# Designing a minibinder for a Lactuca deoxynucleoside kinase domain-containing protein

Target, a deoxynucleoside kinase domain-containing protein from Lactuca: MDENQVFPKVDVHYNGTFVPNPLVYFALEVLQLNEDANEFVFFDFIKYVEKLIDFRCKHVYFYIPEARLSERLQTLQNKCDYSEFLEVANAYRHVDVYIDHDNEPIFEWIQKEQPNNE

Starting binder: SKEEEIEKLLFYLRMYIRNLRRAIRRLERVKGDPEKSERQIKIIEMIIELIIESMEELIELIKKMN

In silico complex, binder last:
Amino acid sequence: MDENQVFPKVDVHYNGTFVPNPLVYFALEVLQLNEDANEFVFFDFIKYVEKLIDFRCKHVYFYIPEARLSERLQTLQNKCDYSEFLEVANAYRHVDVYIDHDNEPIFEWIQKEQPNNE
Amino acid sequence: SKEEEIEKLLFYLRMYIRNLRRAIRRLERVKGDPEKSERQIKIIEMIIELIIESMEELIELIKKMN
């Protein structure tokens, strides 16, 4: 599947917005990183991404493949998050990163999206 | 309940309208770039479609209450 790729594929979706119901990200731009995320610590990774996309990355998320965003979206805000991000990236060989430029209340939207089990 | 469903749709409509305002402001940032402008317009159109679908759903819920 990733025959010519020795490290995980990371796609950064940016200059867009999250919308709810269902939760999706409408990206103006998507950039595939050319570096191995395993070679970074969190702070340096964020600075690297900020330099490439020319935006501040205040609120960052990543997505575990094979599910809806509302089910598998996770924060990427500190080094603990980054450790989990690397585990996912290495396990799935592909991960999507989303830059939230608007500080949207994403998890509140996810909560409202869930149907009641009544 | 139908009241809870109406409240959820109104909440989403409020969010989509806020999303739309921001998307229109972003169009101004890219208006010198035709390819980015076209993509931003498509994003705006998708948000408008969400608004229309939610309004149609809201109308149907209100009809069922009467």

All structures and mutation effects described here are computed predictions, not measurements.

## 1. Candidate F11H/Q40N

Predicted binding by the F11H/Q40N variant falls far behind that of the running best, here the starting design. Binder Phe11, in helix 1, packs against target Trp109 and Lys112, while binder Gln40, in helix 2, only grazes target Asn15 and Leu28. The variant has no reliable pose. A polar histidine may suit tryptophan and the lysine's hydrocarbon stem less well, but the two mutations cannot be separated.

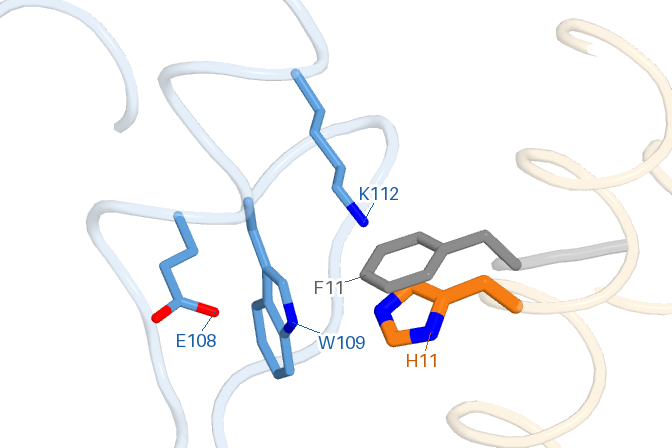
F11H near target Glu108, Trp109 and Lys112, with the old side chain gray, the new one orange and target residues blue. Here and below, any dashes link polar atoms that lie close in one sampled model; some don't hold up in repeat predictions, and the text doesn't count them.

## 2. Candidate R39H/I43P

R39H/I43P is expected to lower affinity sharply. In helix 2, binder Arg39 hydrogen-bonds to the backbone of target Leu28, and binder Ile43 rests on target Phe26 and Leu28. No dependable complex emerges after the change. Histidine has less reach than arginine, and proline disrupts helical hydrogen bonding, so either could be responsible.

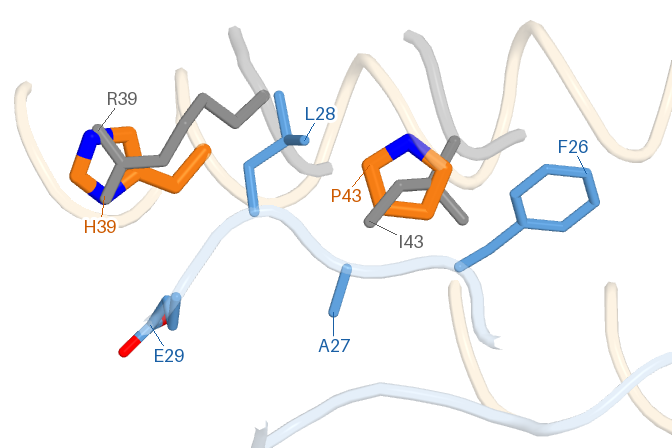
R39H/I43P beside target Phe26, Ala27, Leu28 and Glu29.

## 3. Candidate K8H

Relative to the running best, K8H is predicted to disfavor complex formation. Binder Lys8, early in helix 1, donates a hydrogen bond to the backbone of target Lys112. With histidine the pose becomes uncertain, perhaps because a short, mostly neutral ring cannot replace a flexible amine reaching toward a backbone carbonyl.

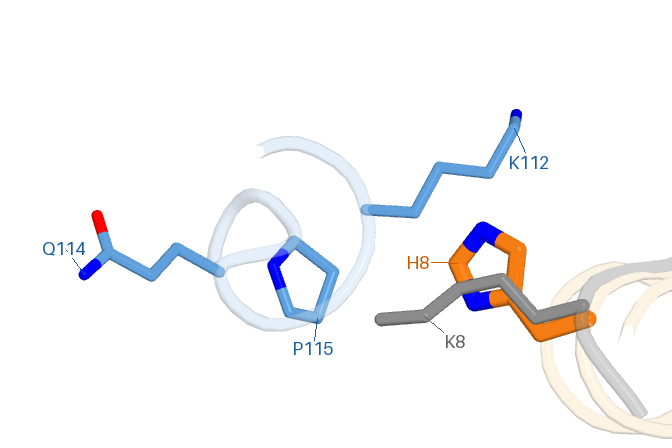
K8H near target Lys112, Gln114 and Pro115.

## 4. Candidate Y12W/A23L

What Y12W/A23L produces is tighter predicted binding, and it becomes the running best. Binder Tyr12 touches target Pro20 and Asn21. Trp12 keeps both and adds target Trp109, Lys112 and Glu113, its larger ring spanning a loop and a helix. Farther along helix 1, binder Leu23 reaches target Thr17, where alanine had no stable contact. Both mutations add packing, so either may contribute. Other contacts shift too: binder Tyr16 and Ile47 gain target Val19, while binder Asn19 loses Val19 and its hydrogen bond to target Glu104.

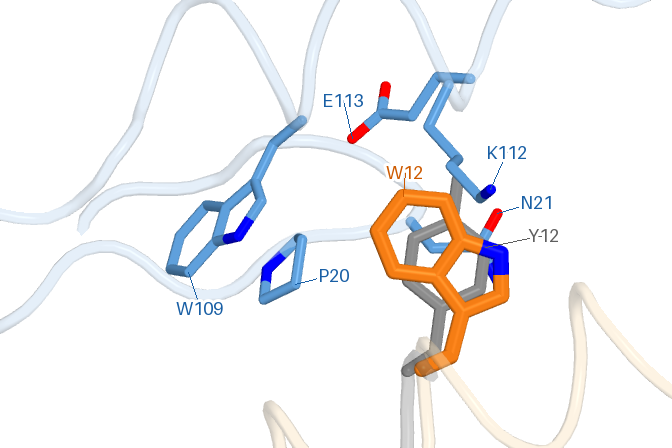
Y12W with target Pro20, Asn21, Trp109, Lys112 and Glu113.

## 5. Candidate M15Y

M15Y is predicted to bind less well than the running best. Binder Met15, in helix 1, packs against target Trp109. Tyrosine keeps that contact and adds target Pro20 and Pro105, while binder Arg39 stops packing on target Leu28. More neighbors need not mean a better fit: the rigid ring and its hydroxyl may sit awkwardly in this nonpolar space.

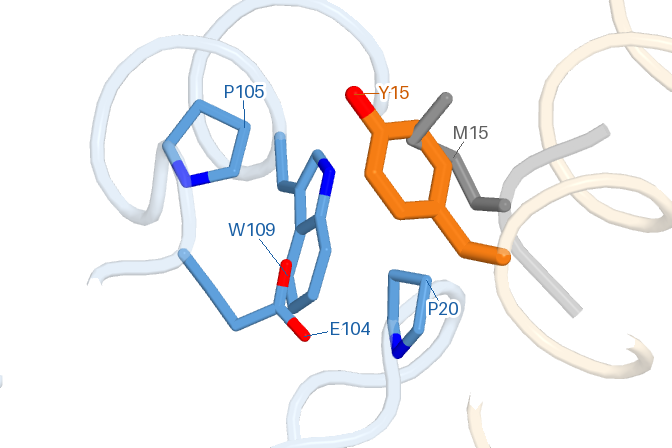
M15Y among target Pro20, Glu104, Pro105 and Trp109.

## 6. Candidate Y16A

Y16A is expected to cause a large drop in affinity. Binder Tyr16 does two jobs from helix 1, covering target Val19 and Pro20 and hydrogen-bonding to the backbone of target Pro20 and Asn21. Alanine has neither ring nor hydroxyl, and the binder can no longer be placed with confidence. This single mutation suggests that Tyr16 is an anchor.

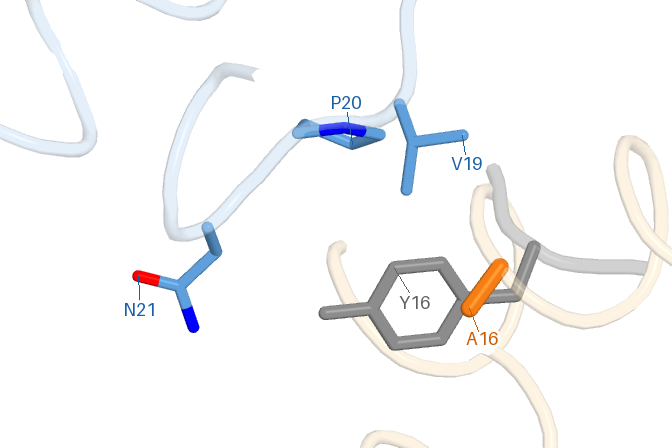
Y16A beside target Val19, Pro20 and Asn21.

## 7. Candidate R26N/I43W

Compared with the running best, R26N/I43W seems to hinder the modelled complex. Binder Arg26, late in helix 1, forms a salt bridge with target Asp102, whereas asparagine finds no lasting partner. Binder Trp43 extends the isoleucine's contact with target Phe26 to Ala27 and Leu28, but binder Met46 loses Phe26. The missing charge, crowding by tryptophan, or both could explain the decline.

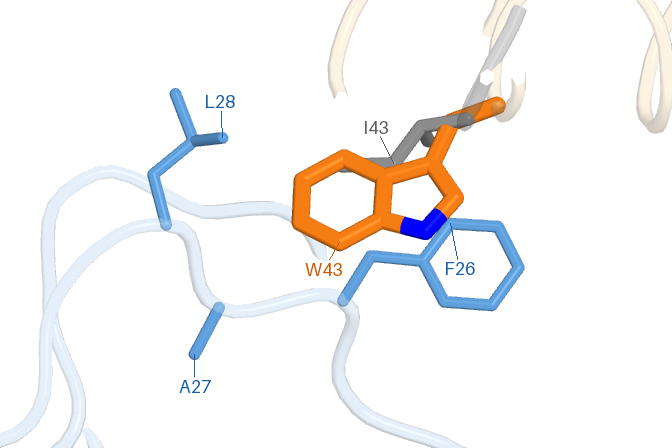
I43W against target Phe26, Ala27 and Leu28.

## 8. Candidate L23V/K36R

L23V/K36R yields much weaker predicted binding. Binder Val23 still touches target Thr17. In helix 2, binder Arg36 keeps the lysine's salt bridge to target Glu29 but loses the packing against it. Binder Arg22 also trades its salt bridge with target Asp102 for a backbone hydrogen bond. These modest shifts do not readily explain so large a loss.

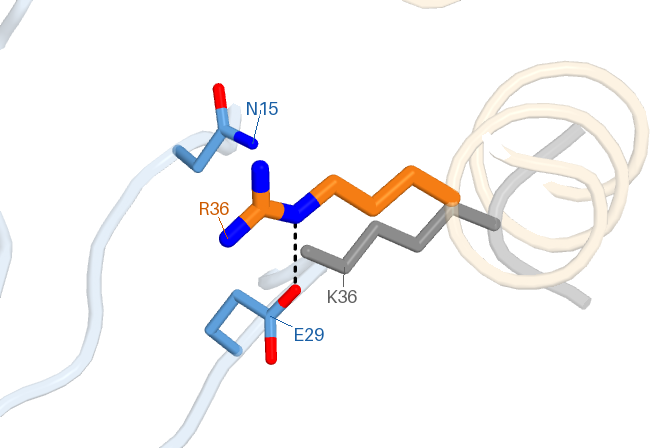
K36R near target Asn15 and Glu29.

## 9. Candidate Q40A

Predicted binding by the Q40A variant resembles that of the running best, and the mutation is not carried forward. At binder position 40, both glutamine and alanine touch target Leu28, so the amide appears dispensable. Nearby, binder Leu23 gains contact with Leu28 as binder Arg39 loses its packing there.

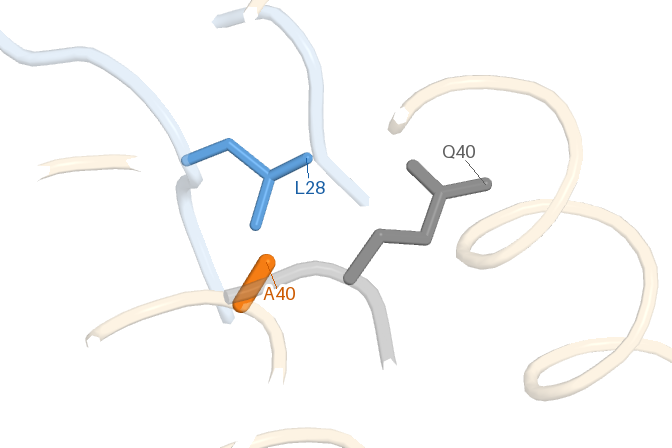
Q40A beside target Leu28.

## 10. Candidate K36A/R39G

K36A/R39G is expected to reduce affinity greatly. Binder Lys36 pairs with target Glu29, and binder Arg39 both packs on target Leu28 and hydrogen-bonds to its backbone. Neither replacement holds a contact, and binder Ile43 also loses target Phe26. The pair probably releases this end of helix 2 from the target strand, and glycine may also loosen the helix itself.

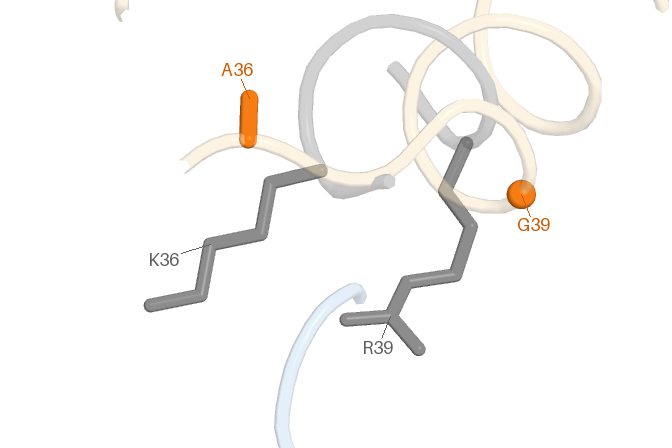
K36A/R39G, with the old binder laid onto the new pose and no target residue close enough to draw.

## 11. Candidate I43L

Against the running best, I43L is predicted to make complex formation less favorable. Isoleucine and leucine at binder position 43 both pack on target Phe26, so the contacts do not explain the difference. Since these side chains differ only in branching, precise shape may matter here.

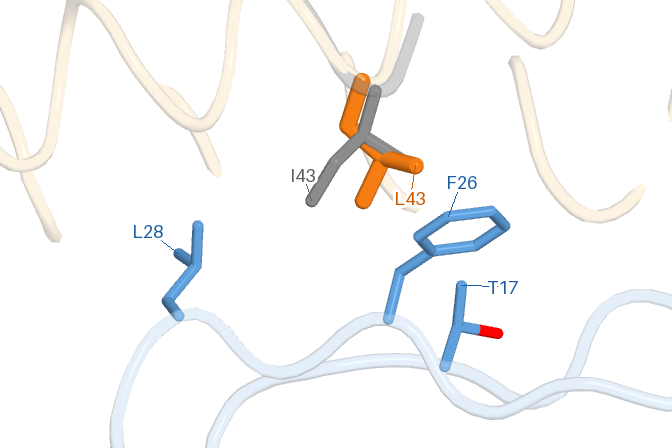
I43L near target Thr17, Phe26 and Leu28.

## 12. Candidate E4R/M15L

The predicted result of E4R/M15L is tighter binding, making it the running best. Binder Leu15 packs against target Trp109 as methionine did. Binder Ile47 gains target Phe26, and binder Asn19 loses a hydrogen bond to the backbone of target Phe18. Neither glutamate nor arginine at binder position 4, near the start of helix 1, has a persistent contact.

The contacts leave the cause open. Leucine offers a compact nonpolar shape, unlike the earlier tyrosine. Arginine may suit this acidic target, whose Glu118 lay close to binder Glu4 in the starting complex.

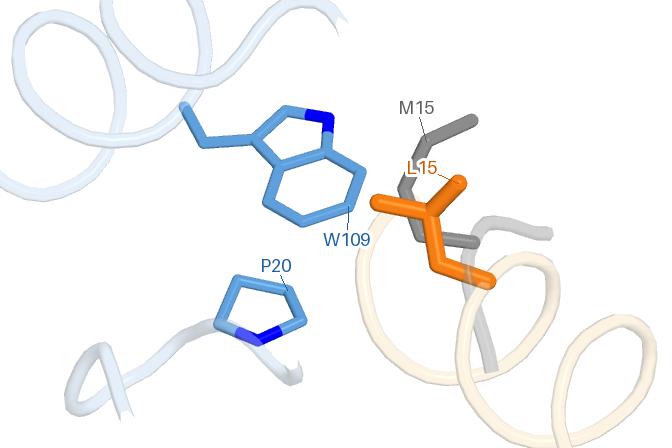
M15L beside target Pro20 and Trp109.

## 13. Candidate F11Y/R18F

Modelled binding by F11Y/R18F trails that of the running best. Binder Tyr11 preserves the phenylalanine's packing on target Lys112. Replacing binder Arg18, in helix 1, removes a salt bridge to target Glu104, and Phe18 supplies no contact in exchange. The lost charge pair is a plausible cause, though the added hydroxyl at position 11 could also matter.

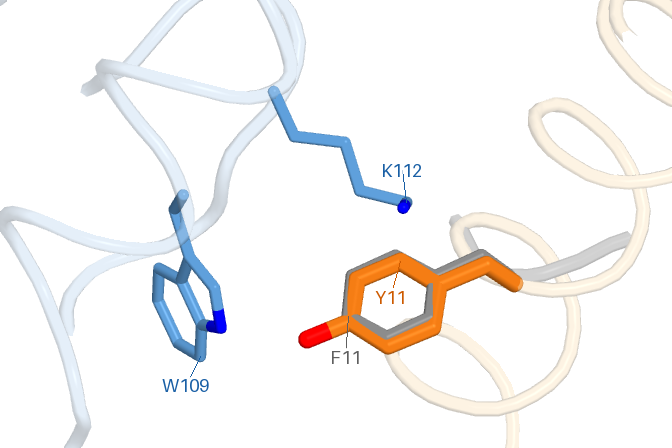
F11Y near target Trp109 and Lys112.

## 14. Candidate R22Q/L50V

R22Q/L50V is expected to lower affinity. From helix 1, binder Arg22 forms salt bridges with both target Asp102 and Glu104. The variant adopts a different pose, in which Gln22 instead lies against target Val19 and Pro20 and hydrogen-bonds to the Pro20 backbone. In helix 2, binder Val50 loses the leucine's faint contact with target Val19. Arg22 may help fix the binder's orientation, although its effect is not isolated.

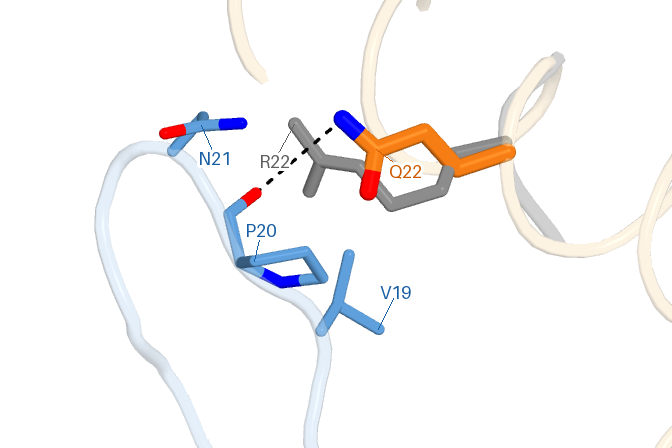
R22Q near target Val19, Pro20 and Asn21, with the old binder laid onto the new pose.

## 15. Candidate N19W/Q40F

Relative to the running best, N19W/Q40F is predicted to disfavor the complex strongly. Binder Asn19, midway along helix 1, hydrogen-bonds to target Thr17, and binder Gln40 just brushes target Leu28. With two large aromatics in their place, no trustworthy pose is found. One or both may be too bulky for the space available.

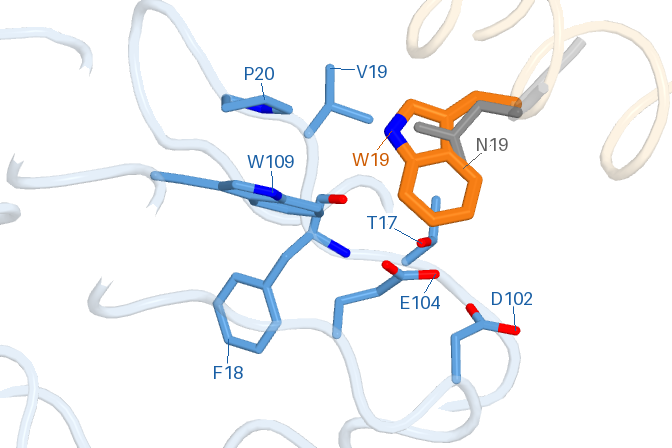
N19W amid target Thr17, Phe18, Val19, Pro20, Asp102, Glu104 and Trp109.

## 16. Candidate F11L/R18Q

F11L/R18Q leads to weaker predicted binding. Binder Leu11 still packs on target Lys112, but binder Lys8 no longer does, and binder Gln18 has no stable contact in place of the salt bridge to target Glu104. New contacts from binder Leu15 and Asn19 apparently fail to compensate. Two candidates lacking Arg18 now fare worse, which hints that its charge matters, but both also alter Phe11.

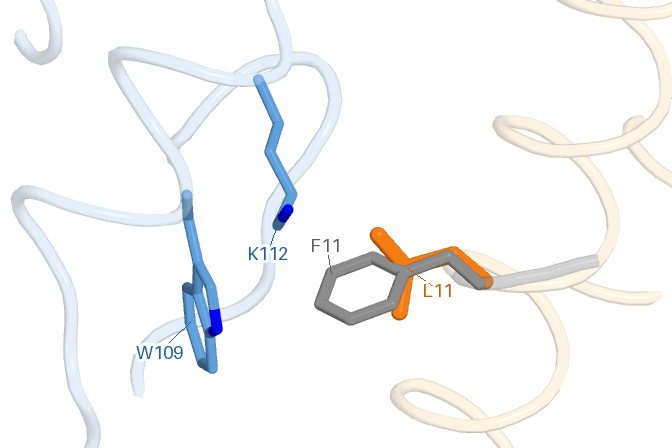
F11L beside target Trp109 and Lys112.

## 17. Candidate N19L

Predicted binding by the N19L variant surpasses that of the running best, which it replaces. Binder position 19 gives up its hydrogen bond to target Thr17 and packs against target Val19, while binder Leu15 gains target Pro20. The gain comes even though binder Arg26 loses a hydrogen bond to the backbone of target Gly16 and binder Ile47 loses target Phe26. A medium-sized nonpolar side chain likely suits this site, avoiding both the cost of burying an amide and the bulk of tryptophan.

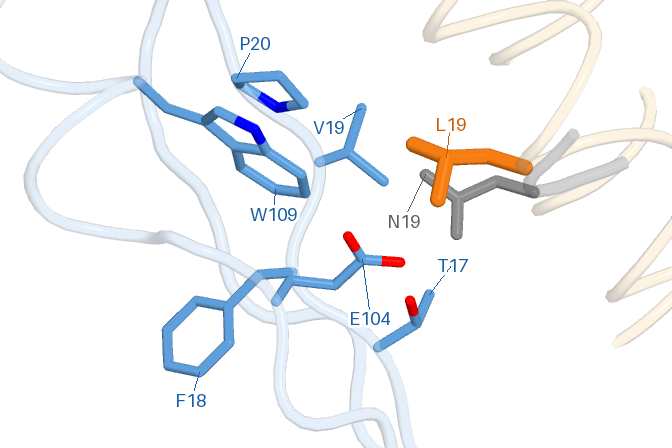
N19L amid target Thr17, Phe18, Val19, Pro20, Glu104 and Trp109.

## 18. Candidate L20F/V30Q

L20F/V30Q is expected to weaken affinity. Binder position 20 has no consistent target contact as leucine or phenylalanine, and binder position 30 only skims target Leu28 as valine or glutamine. The interface offers no clear explanation, though these helix 1 mutations might disturb the binder's own packing.

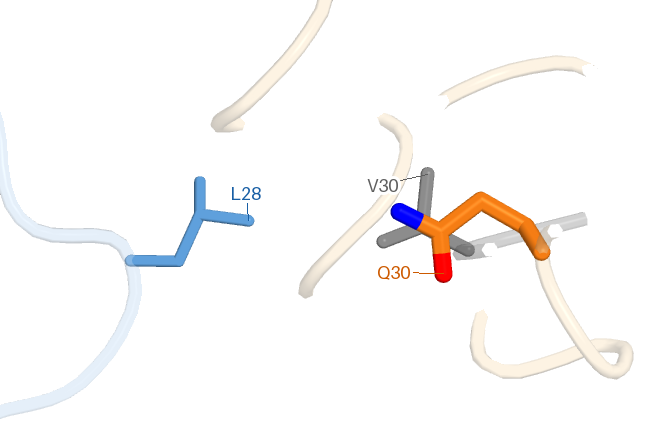
V30Q near target Leu28.

## The resulting design

The best design overall is candidate 17, which carries E4R/Y12W/M15L/N19L/A23L. It is predicted to bind far better than the starting design, with a confidently modelled interface.

Final binder: SKEREIEKLLFWLRLYIRLLRRLIRRLERVKGDPEKSERQIKIIEMIIELIIESMEELIELIKKMN

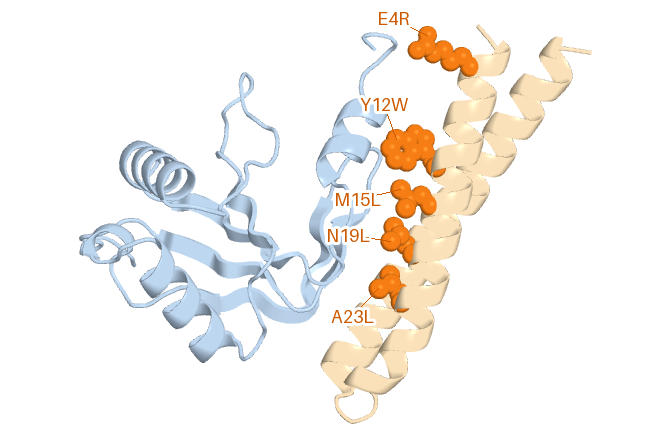
The whole final complex, with the target pale blue, the binder pale orange and side chains that differ from the start as orange spheres.

## What this target wants from a binder

The predictions favor a well-fitted nonpolar center on helix 1. Binder Trp12 spans target Pro20 and the Trp109 helix, while Tyr16 combines ring packing with backbone hydrogen bonds to the Pro20 loop. Leucines at binder positions 15, 19 and 23 cover target Trp109, Pro20, Val19 and Thr17, and binder Phe11 rests on target Lys112.

Around that center, they favor long, positively charged side chains. Binder Arg18, Arg22 and Arg26 meet target Asp102 and Glu104, binder Lys36 pairs with target Glu29, and binder Lys8 and Arg39 reach the target's backbone. Most evidence for these comes from paired mutations, so their individual importance is uncertain.

On helix 2, binder Ile43 and Met46 provide nonpolar packing on target Phe26, as binder Ile47 does on target Val19. Binder position 40 tolerates alanine.

The predictions argue against stripping away the positive side chains, trimming Tyr16, placing tyrosine at position 15 or putting proline within helix 2. Even leucine for Ile43 is disfavored. Added bulk seems to help only where it fits.